Client: What surface does this nanobody cover on its target, an amino-acid N-acetyltransferase from Methanohalophilus?

Target: MHLTQDITICQAAPDDRATIDSLLSTYFLDGEDLDTGDFLLARVDDKIVGTVAFVRDNIEELHSVAVHPSFRKKGIGALLVSSALDLSLSSAVYARTTATSFFRKSGFIEVILPSREELWDDCAYCEYLENCSQHVMVWRRE

Starting binder: QVQLQESGGGLVQAGGSLRLSCAASGSVSNIRTMGWYRQAPGKQREFVAISTARVLIYAGSVKGRFTISRDNAKNTVYLQMNSLEPEDTAVYYCNVAQGSSHYWGQGTQVTVSA

Computed backbone of the complex, before any changes:
């Protein structure tokens, strides 16, 4: 009994950018450096109700999970994350986040990296590197 | 050891339809996902559609035109491609995930003429 007709997942198309930006702004998130094609979208009755950015570069990383306020607590954020993990071609997916409890419920584990600036260029030039509030979390396929 | 055999590619005029299939054989227990990617000349391989245990996920460019389906008894995934456009011209690859391993087919050429 799978009810996928109520929630559908798809990769964003260029025309979706304005709606993505509106969702991100609800959470005071900025997707300016993220390619539109890196977003997955959740839709209910053709309305975009959630998004996650899934960057598939040298390191696969989740960013910017945002769910429309009227559609929260329906498992949409978790579905977006699990859908991104199903698209992953690697054995590990990372997140840099302050929302550790959400990602822990999705199977991510917090890790301490000795030199995160060697993995991410934005950390290498960040003035807050030694006092950063974001946690590094990883999901590993067994 | 999972082996994949794609079929169904070919030449079709714009607006036409094709149905791809991909049969998995060998050690096929516990296949997690089955899906389709494509690669046009000079471009990176891109996601088209994937069937997971919970949902079907489509690339934005093919939503509404392509339909993925899966026959678990035959370990076979299908891609019904309708309303084909010249931009859909590519080699289409089957992908199967089993645990953390990904298996790829040899590819089948789809060519859509104007």
């Amino acid at each position: 009994m799978h009810l996928t007709q109520d929630i559908t997942i798809c990769q964003a198309a260029p025309d979706d950018r304005a709606t993505i930006d509106s969702l991100l702004s609800t959470y005071f998130l900025d997707g300016e450096d993220l390619d539109t094609g890196d977003f997955l979208l959740a839709r209910v009755d053709d309305k975009i109700v959630g998004t996650v950015a899934f960057v598939r570069d040298n390191i696969e990383e989740l960013h910017s999970v945002a769910v429309h306020p009227s559609f929260r607590k329906k498992g949409i954020g978790a579905l977006l994350v699990s859908s991104a993990l199903d698209l992953s071609l690697s054995s590990a997916v990372y997140a840099r986040t302050t929302a550790t409890s959400f990602f822990r419920k999705s199977g991510f584990i917090e890790v301490i990296l000795p030199s995160r600036e060697e993995l991410w260029d934005d950390c290498a030039y960040c003035e807050y590197l030694e006092n950063c509030s974001q946690h590094v979390m990883v999901w590993r396929r067994e | 050891q999972v082996q994949l055999q794609e079929s169904g590619g070919g030449l079709v005029q714009a607006g036409g339809s094709l149905r791809l299939s991909c049969a998995a054989s060998g050690s096929v227990s516990n296949i997690r996902t089955m899906g389709w990617y494509r690669q046009a000349p000079g471009k990176q391989r891109e996601f088209v559609a994937i069937s997971t245990a919970r949902v079907l996920i489509y690339a934005g460019s093919v939503k509404g035109r392509f339909t993925i389906s899966r026959d678990n008894a035959k370990n076979t995934v299908y891609l019904q491609m309708n309303s084909l456009e010249p931009e859909d011209t590519a080699v289409y690859y089957c992908n199967v995930a089993q645990g953390s391993s990904h298996y790829w087919g040899q590819g089948t050429q789809v060519t859509v003429s104007a």

Consultant: It covers a strand (I9 to Q11), a helix (S83, D86, L87), the following loop (S88, L89) and R141 near the C-terminus. The binder's CDR2 lies across the strand and helix, while CDR1 and CDR3 reach toward R141. Numbering is sequential along each chain, not an antibody scheme. All structures and binding outcomes here are computed, not measured.

Client: Does T52Q/A59H make the binder stick better than the starting design, our running best?

Consultant: No, it makes predicted binding far worse. In CDR2, T52 rests against target D86 and A59 only grazes Q11. With both enlarged, the model finds no convincing placement for the binder. Crowding is plausible, but either mutation could be responsible.

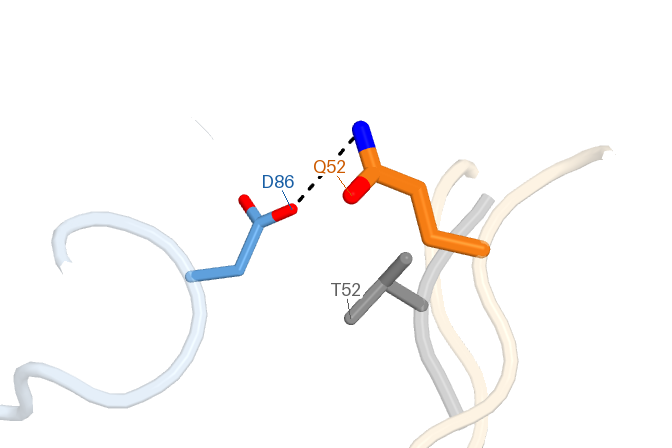
T52Q beside target D86, with the old side chain gray, the new one orange and target residues blue. Here and below, any dashes link polar atoms that lie close in one sampled model; the text follows the consensus of the predictions, so the two can differ.

Client: Does the I50L/I57T variant bind less well than the running best?

Consultant: Yes, it is predicted to bind less well. In CDR2, L50 keeps the contact with target L87 and adds D86, and Y58 gains a backbone hydrogen bond to target I9. But where I57 touches I9, S83 and L87, the smaller, polar T57 reaches only I9. Lost hydrophobic cover may outweigh the gains.

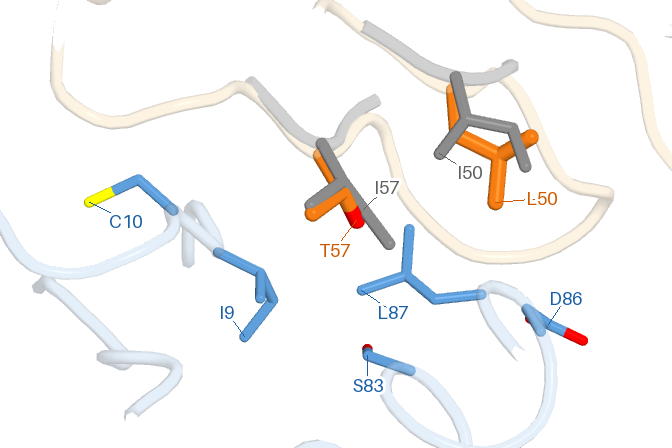
I57T and I50L with target I9, S83, D86 and L87.

Client: Is R32L/S100D a weaker or stronger partner?

Consultant: Much weaker, the prediction suggests. R32 in CDR1 and S100 in CDR3 both lie against target R141. Removing a like charge and adding an opposite one looks attractive on paper, yet the variant has no reliable modelled pose, so I cannot trace what fails.

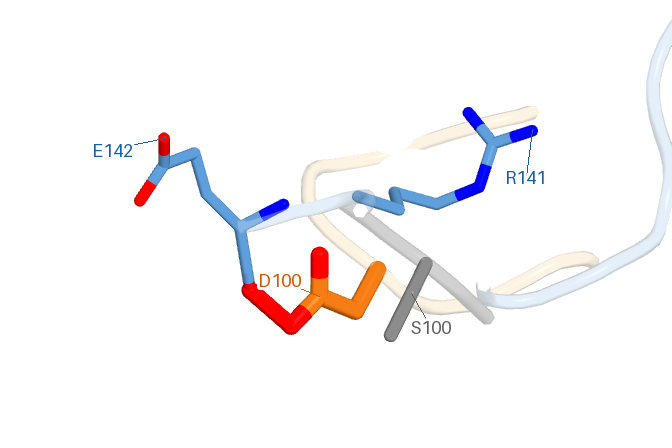
S100D near target R141 and E142.

Client: Quick sanity check on R32L/A53P: gain, loss, or wash?

Consultant: A predicted loss. L32 gives up the arginine's contact with target R141, and CDR2 position 53 has no lasting contact as either residue. Binder I50 picks up D86, while G60 still bonds to Q11, though no longer backbone to backbone. Arginine's reach may matter more than its repulsion, although proline could also strain CDR2.

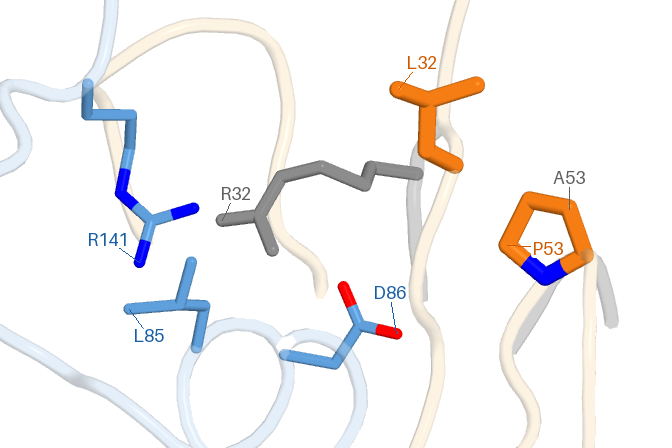
R32L and A53P with target L85, D86 and R141.

Client: With T52E/V55W, is binding tightened or loosened?

Consultant: Greatly loosened, by the look of the model, which cannot settle on a pose. T52E puts an acid where threonine meets target D86, and V55W puts a large ring where a CDR2 valine just brushes L79 and S83. Repulsion and bulk are both suspects.

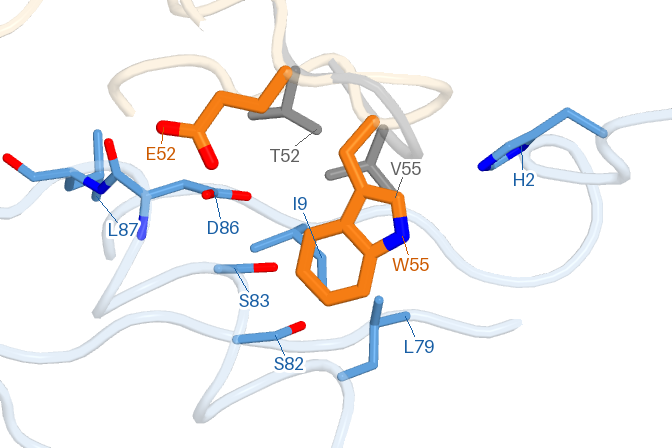
V55W and T52E laid onto the earlier design's pose, near target L79, S83 and D86.

Client: Is V28T/H102N deleterious to binding?

Consultant: No, it is predicted to be neutral. CDR1 position 28 makes no steady contact either way. In CDR3, H102 bonds to the backbone of target S88 and leans on L89, whereas N102 bonds to the backbone of L89, perhaps an even trade. The bond from binder G60 to Q11 also changes form. The starting design remains the running best.

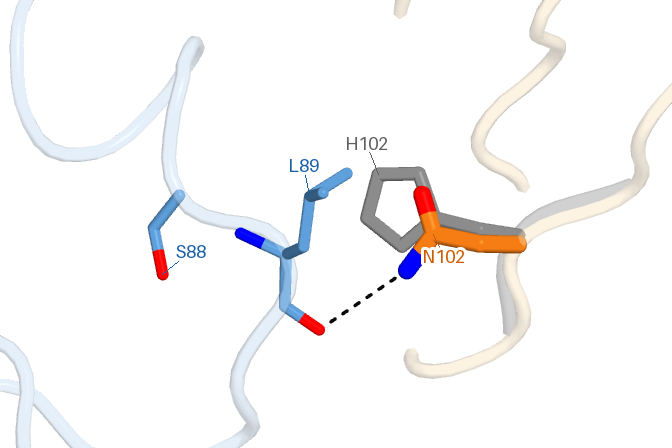
H102N beside target S88 and L89.

Client: Does T52K/I57V make the binder stick better?

Consultant: No, predicted binding is far worse, with no trustworthy pose. Lysine could in principle pair with target D86, but it is much longer than threonine, and valine shortens the side chain covering I9, S83 and L87. Neutral, acidic and basic replacements for T52 have now all appeared in poor variants, hinting at size rather than charge.

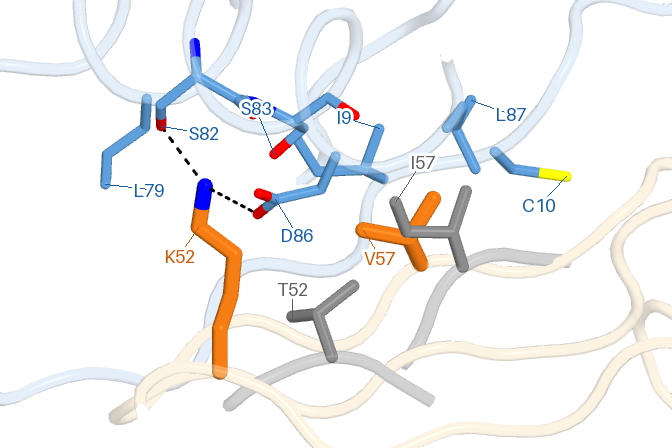
I57V and T52K with target I9, S83, D86 and L87.

Client: Does the N30G/Q98R variant bind less well than the running best?

Consultant: No, about as well in the prediction. Neither CDR1 position 30 nor CDR3 position 98 holds onto the target, before or after. Binder R54 gains a hydrogen bond to target S82 without evident benefit, and the mutations are not carried forward.

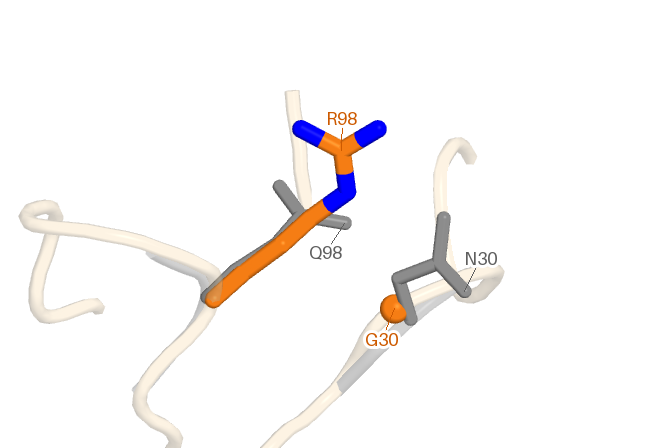
N30G and Q98R, with no target residue close enough to draw.

Client: Is S29D/A97G a weaker or stronger partner?

Consultant: Stronger, it appears from the model, and it becomes the running best. Position 29 in CDR1 and position 97 in CDR3 have no steady target contact in either form, so contacts do not explain the gain. An effect on loop shape is possible.

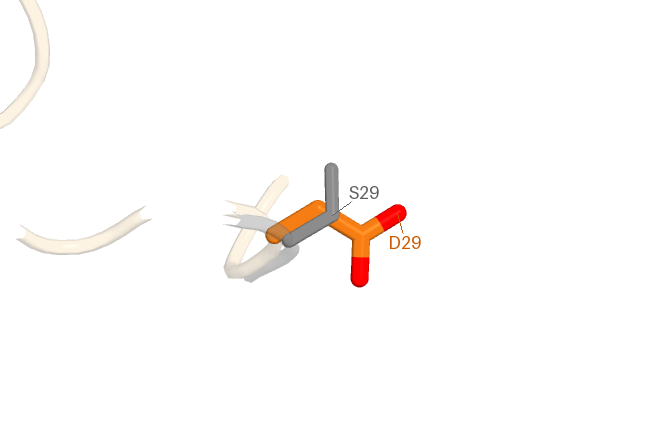
S29D, with no target residue near enough to show.

Client: On that new background, M34Y/H102N: gain, loss, or wash?

Consultant: A predicted gain, and both are carried forward. Y34 in CDR1, like the methionine, has no steady contact. N102 moves the hydrogen bond from the backbone of target S88 to that of L89, and still packs against L89.

The pose also shifts. Binder R32 now lies against target D86 and bonds to the backbone of D86 and S88, while F47 leaves L87 and I57 leaves I9 and S83. Arginine suits exposed backbone carbonyls at a helix end, which may explain the benefit. H102N was in a neutral pair earlier, so it cannot take sole credit.

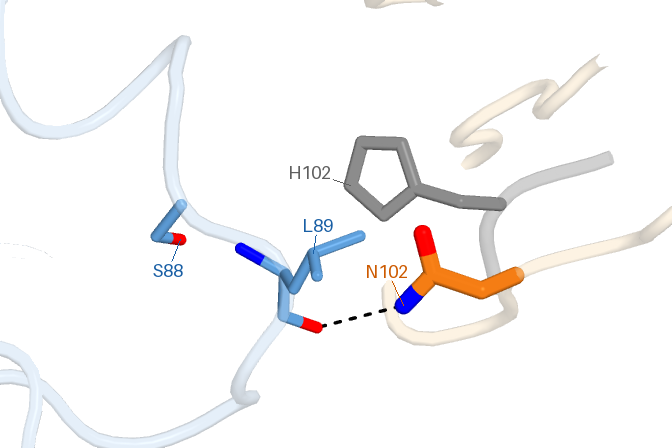
H102N with target S88 and L89.

Client: With T33V/I50F, is binding tightened or loosened?

Consultant: Sharply loosened, going by the prediction, and no dependable pose emerges. T33 in CDR1 skims target D86 and L87, and I50 sits against L87. Valine removes a hydroxyl and phenylalanine adds a rigid ring, which may not fit there.

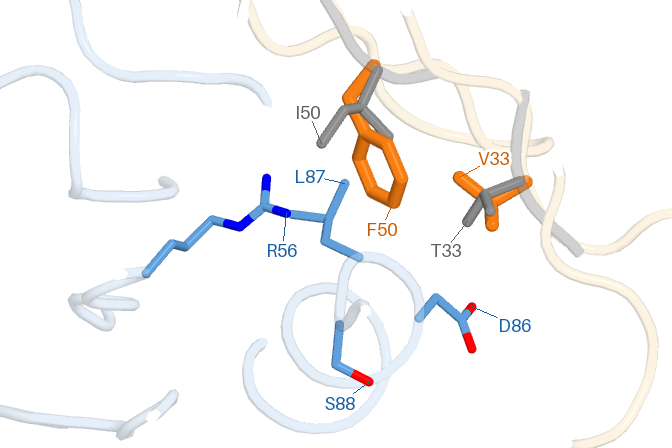
I50F and T33V laid onto the earlier design's pose, near target D86, L87 and S88.

Client: Is V28I/L56T deleterious to binding?

Consultant: No; it is predicted to be advantageous, and becomes the running best. Position 28 still has no steady contact, and CDR2 position 56 only grazes target Q11 as leucine or threonine. The contacts offer no explanation.

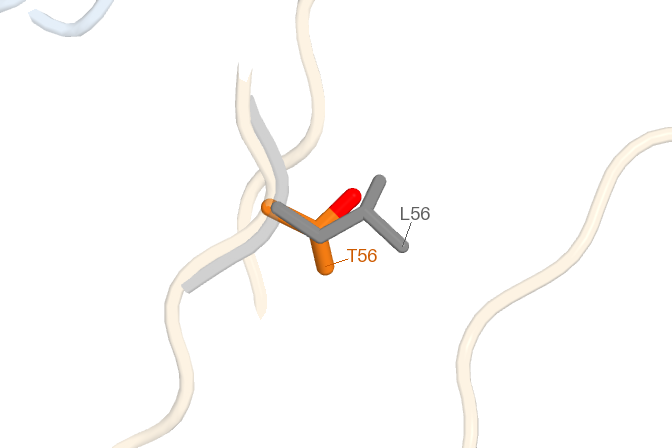
L56T, with no target residue within drawing range.

Client: Does T33I/I50V make the binder stick better?

Consultant: No, it makes predicted binding far worse. I33 now packs against target L87, which threonine only skimmed, but the shorter V50 hardly reaches it. The new contact apparently cannot replace the isoleucine's, or losing the T33 hydroxyl is costly in itself.

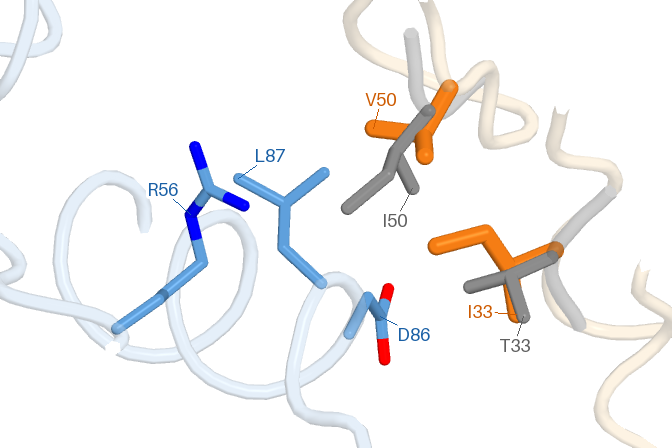
T33I and I50V with target R56, D86 and L87.

Client: Does the Q98R/N102H variant bind less well than the running best?

Consultant: Yes, far less well in the model. R98 makes no steady contact. H102 still touches target L89, but its hydrogen bond returns from the backbone of L89 to that of S88. Since Q98R was in a neutral pair before, I suspect the shifted pose prefers asparagine, though this variant does not isolate it.

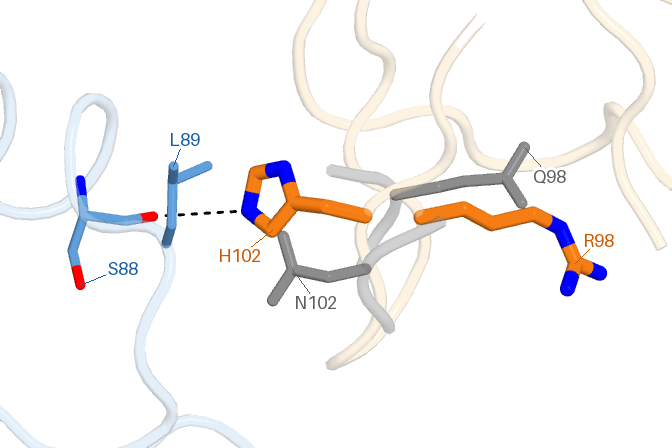
N102H and Q98R with target S88 and L89.

Client: Is T33R/T52Y a weaker or stronger partner?

Consultant: Far weaker, as predicted, with no credible placement on the target. T52 now nestles against target D86 and L87, and T33 lightly touches both. Two large side chains probably overfill that space, whatever attraction arginine might have for D86.

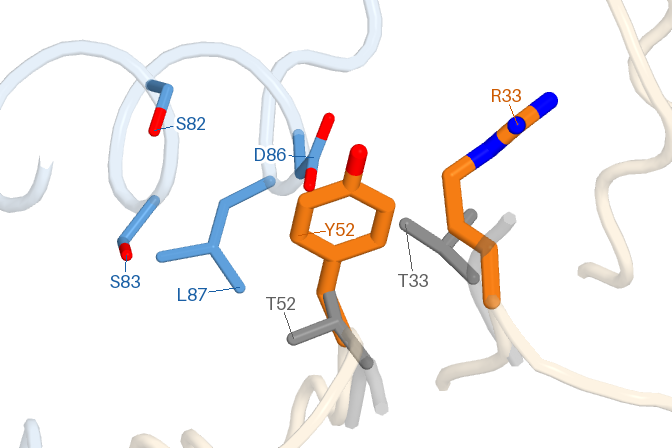
T52Y and T33R laid onto the earlier design's pose, near target S83, D86 and L87.

Client: Quick sanity check on R32L/S100T: gain, loss, or wash?

Consultant: A large predicted loss. Leucine cannot make the arginine's hydrogen bonds to the backbone of target D86 and S88, and it loses the packing on D86 and R141. T100 touches E142 instead of R141, and binder N102 lets go of L89. Every variant containing R32L fares poorly, which suggests the long, polar arginine helps hold this side of the interface.

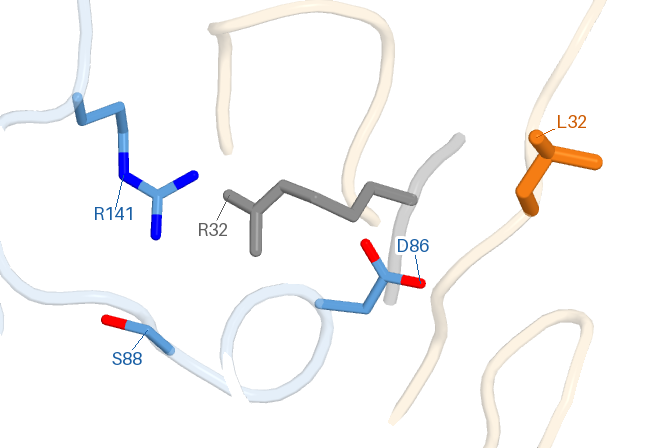
R32L with target D86, S88 and R141.

Client: With V55I/Y58L, is binding tightened or loosened?

Consultant: Much loosened, by the look of the prediction. V55 lies against target I9, C10 and L87; I55 trades C10 for L40 and S83. Binder I57 also gains L40, while R54 loses L79. L58 keeps the tyrosine's backbone hydrogen bond to Q11. The contacts do not clearly explain so large a drop, though CDR2 may sit less well or miss the tyrosine ring.

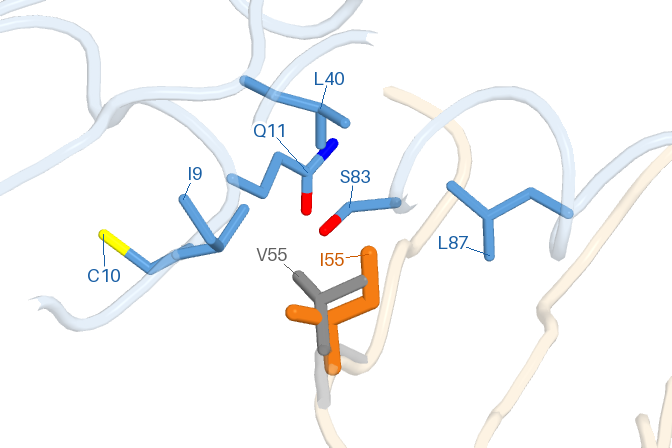
V55I with target I9, C10, L40, S83 and L87.

Client: Which design is best overall?

Consultant: The one carrying V28I/S29D/M34Y/L56T/A97G/H102N. It is predicted to bind far better than the start, with a confidently modelled interface, although of those six residues only N102 makes a firm target contact.

Final binder: QVQLQESGGGLVQAGGSLRLSCAASGSIDNIRTYGWYRQAPGKQREFVAISTARVTIYAGSVKGRFTISRDNAKNTVYLQMNSLEPEDTAVYYCNVGQGSSNYWGQGTQVTVSA

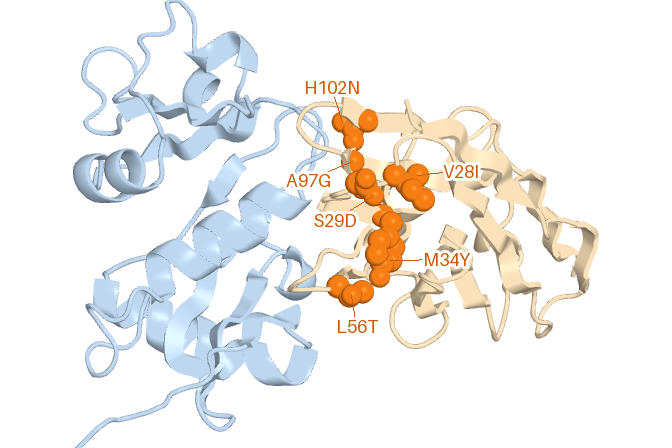
The final complex, with the target pale blue, the binder pale orange and side chains that differ from the start as orange spheres.

Client: So what does this target want from a binder?

Consultant: The predictions favor compact side chains around target L87: aliphatic I50, V55 and I57, with a small threonine at 52 that also meets D86. Along the target strand, they favor R54 and V55 against I9, the backbone of Y58 bonding to Q11, and K63 bonding to the backbone of A12. At the helix end and loop, they favor hydrogen-bonding side chains: R32 for the backbone of D86 and S88, despite nearby R141, and N102 for that of L89. Framework Y37 and W104 give target L89 aromatic cover, while S100 meets R141 and F47 meets R56.

They disfavor enlarging T52, replacing R32 with leucine, shortening I50 or I57, and changing T33 or V55. Mutations always come in pairs here, so each preference is an inference. They also favor exploring loop positions with little target contact, since every improving pair includes at least one.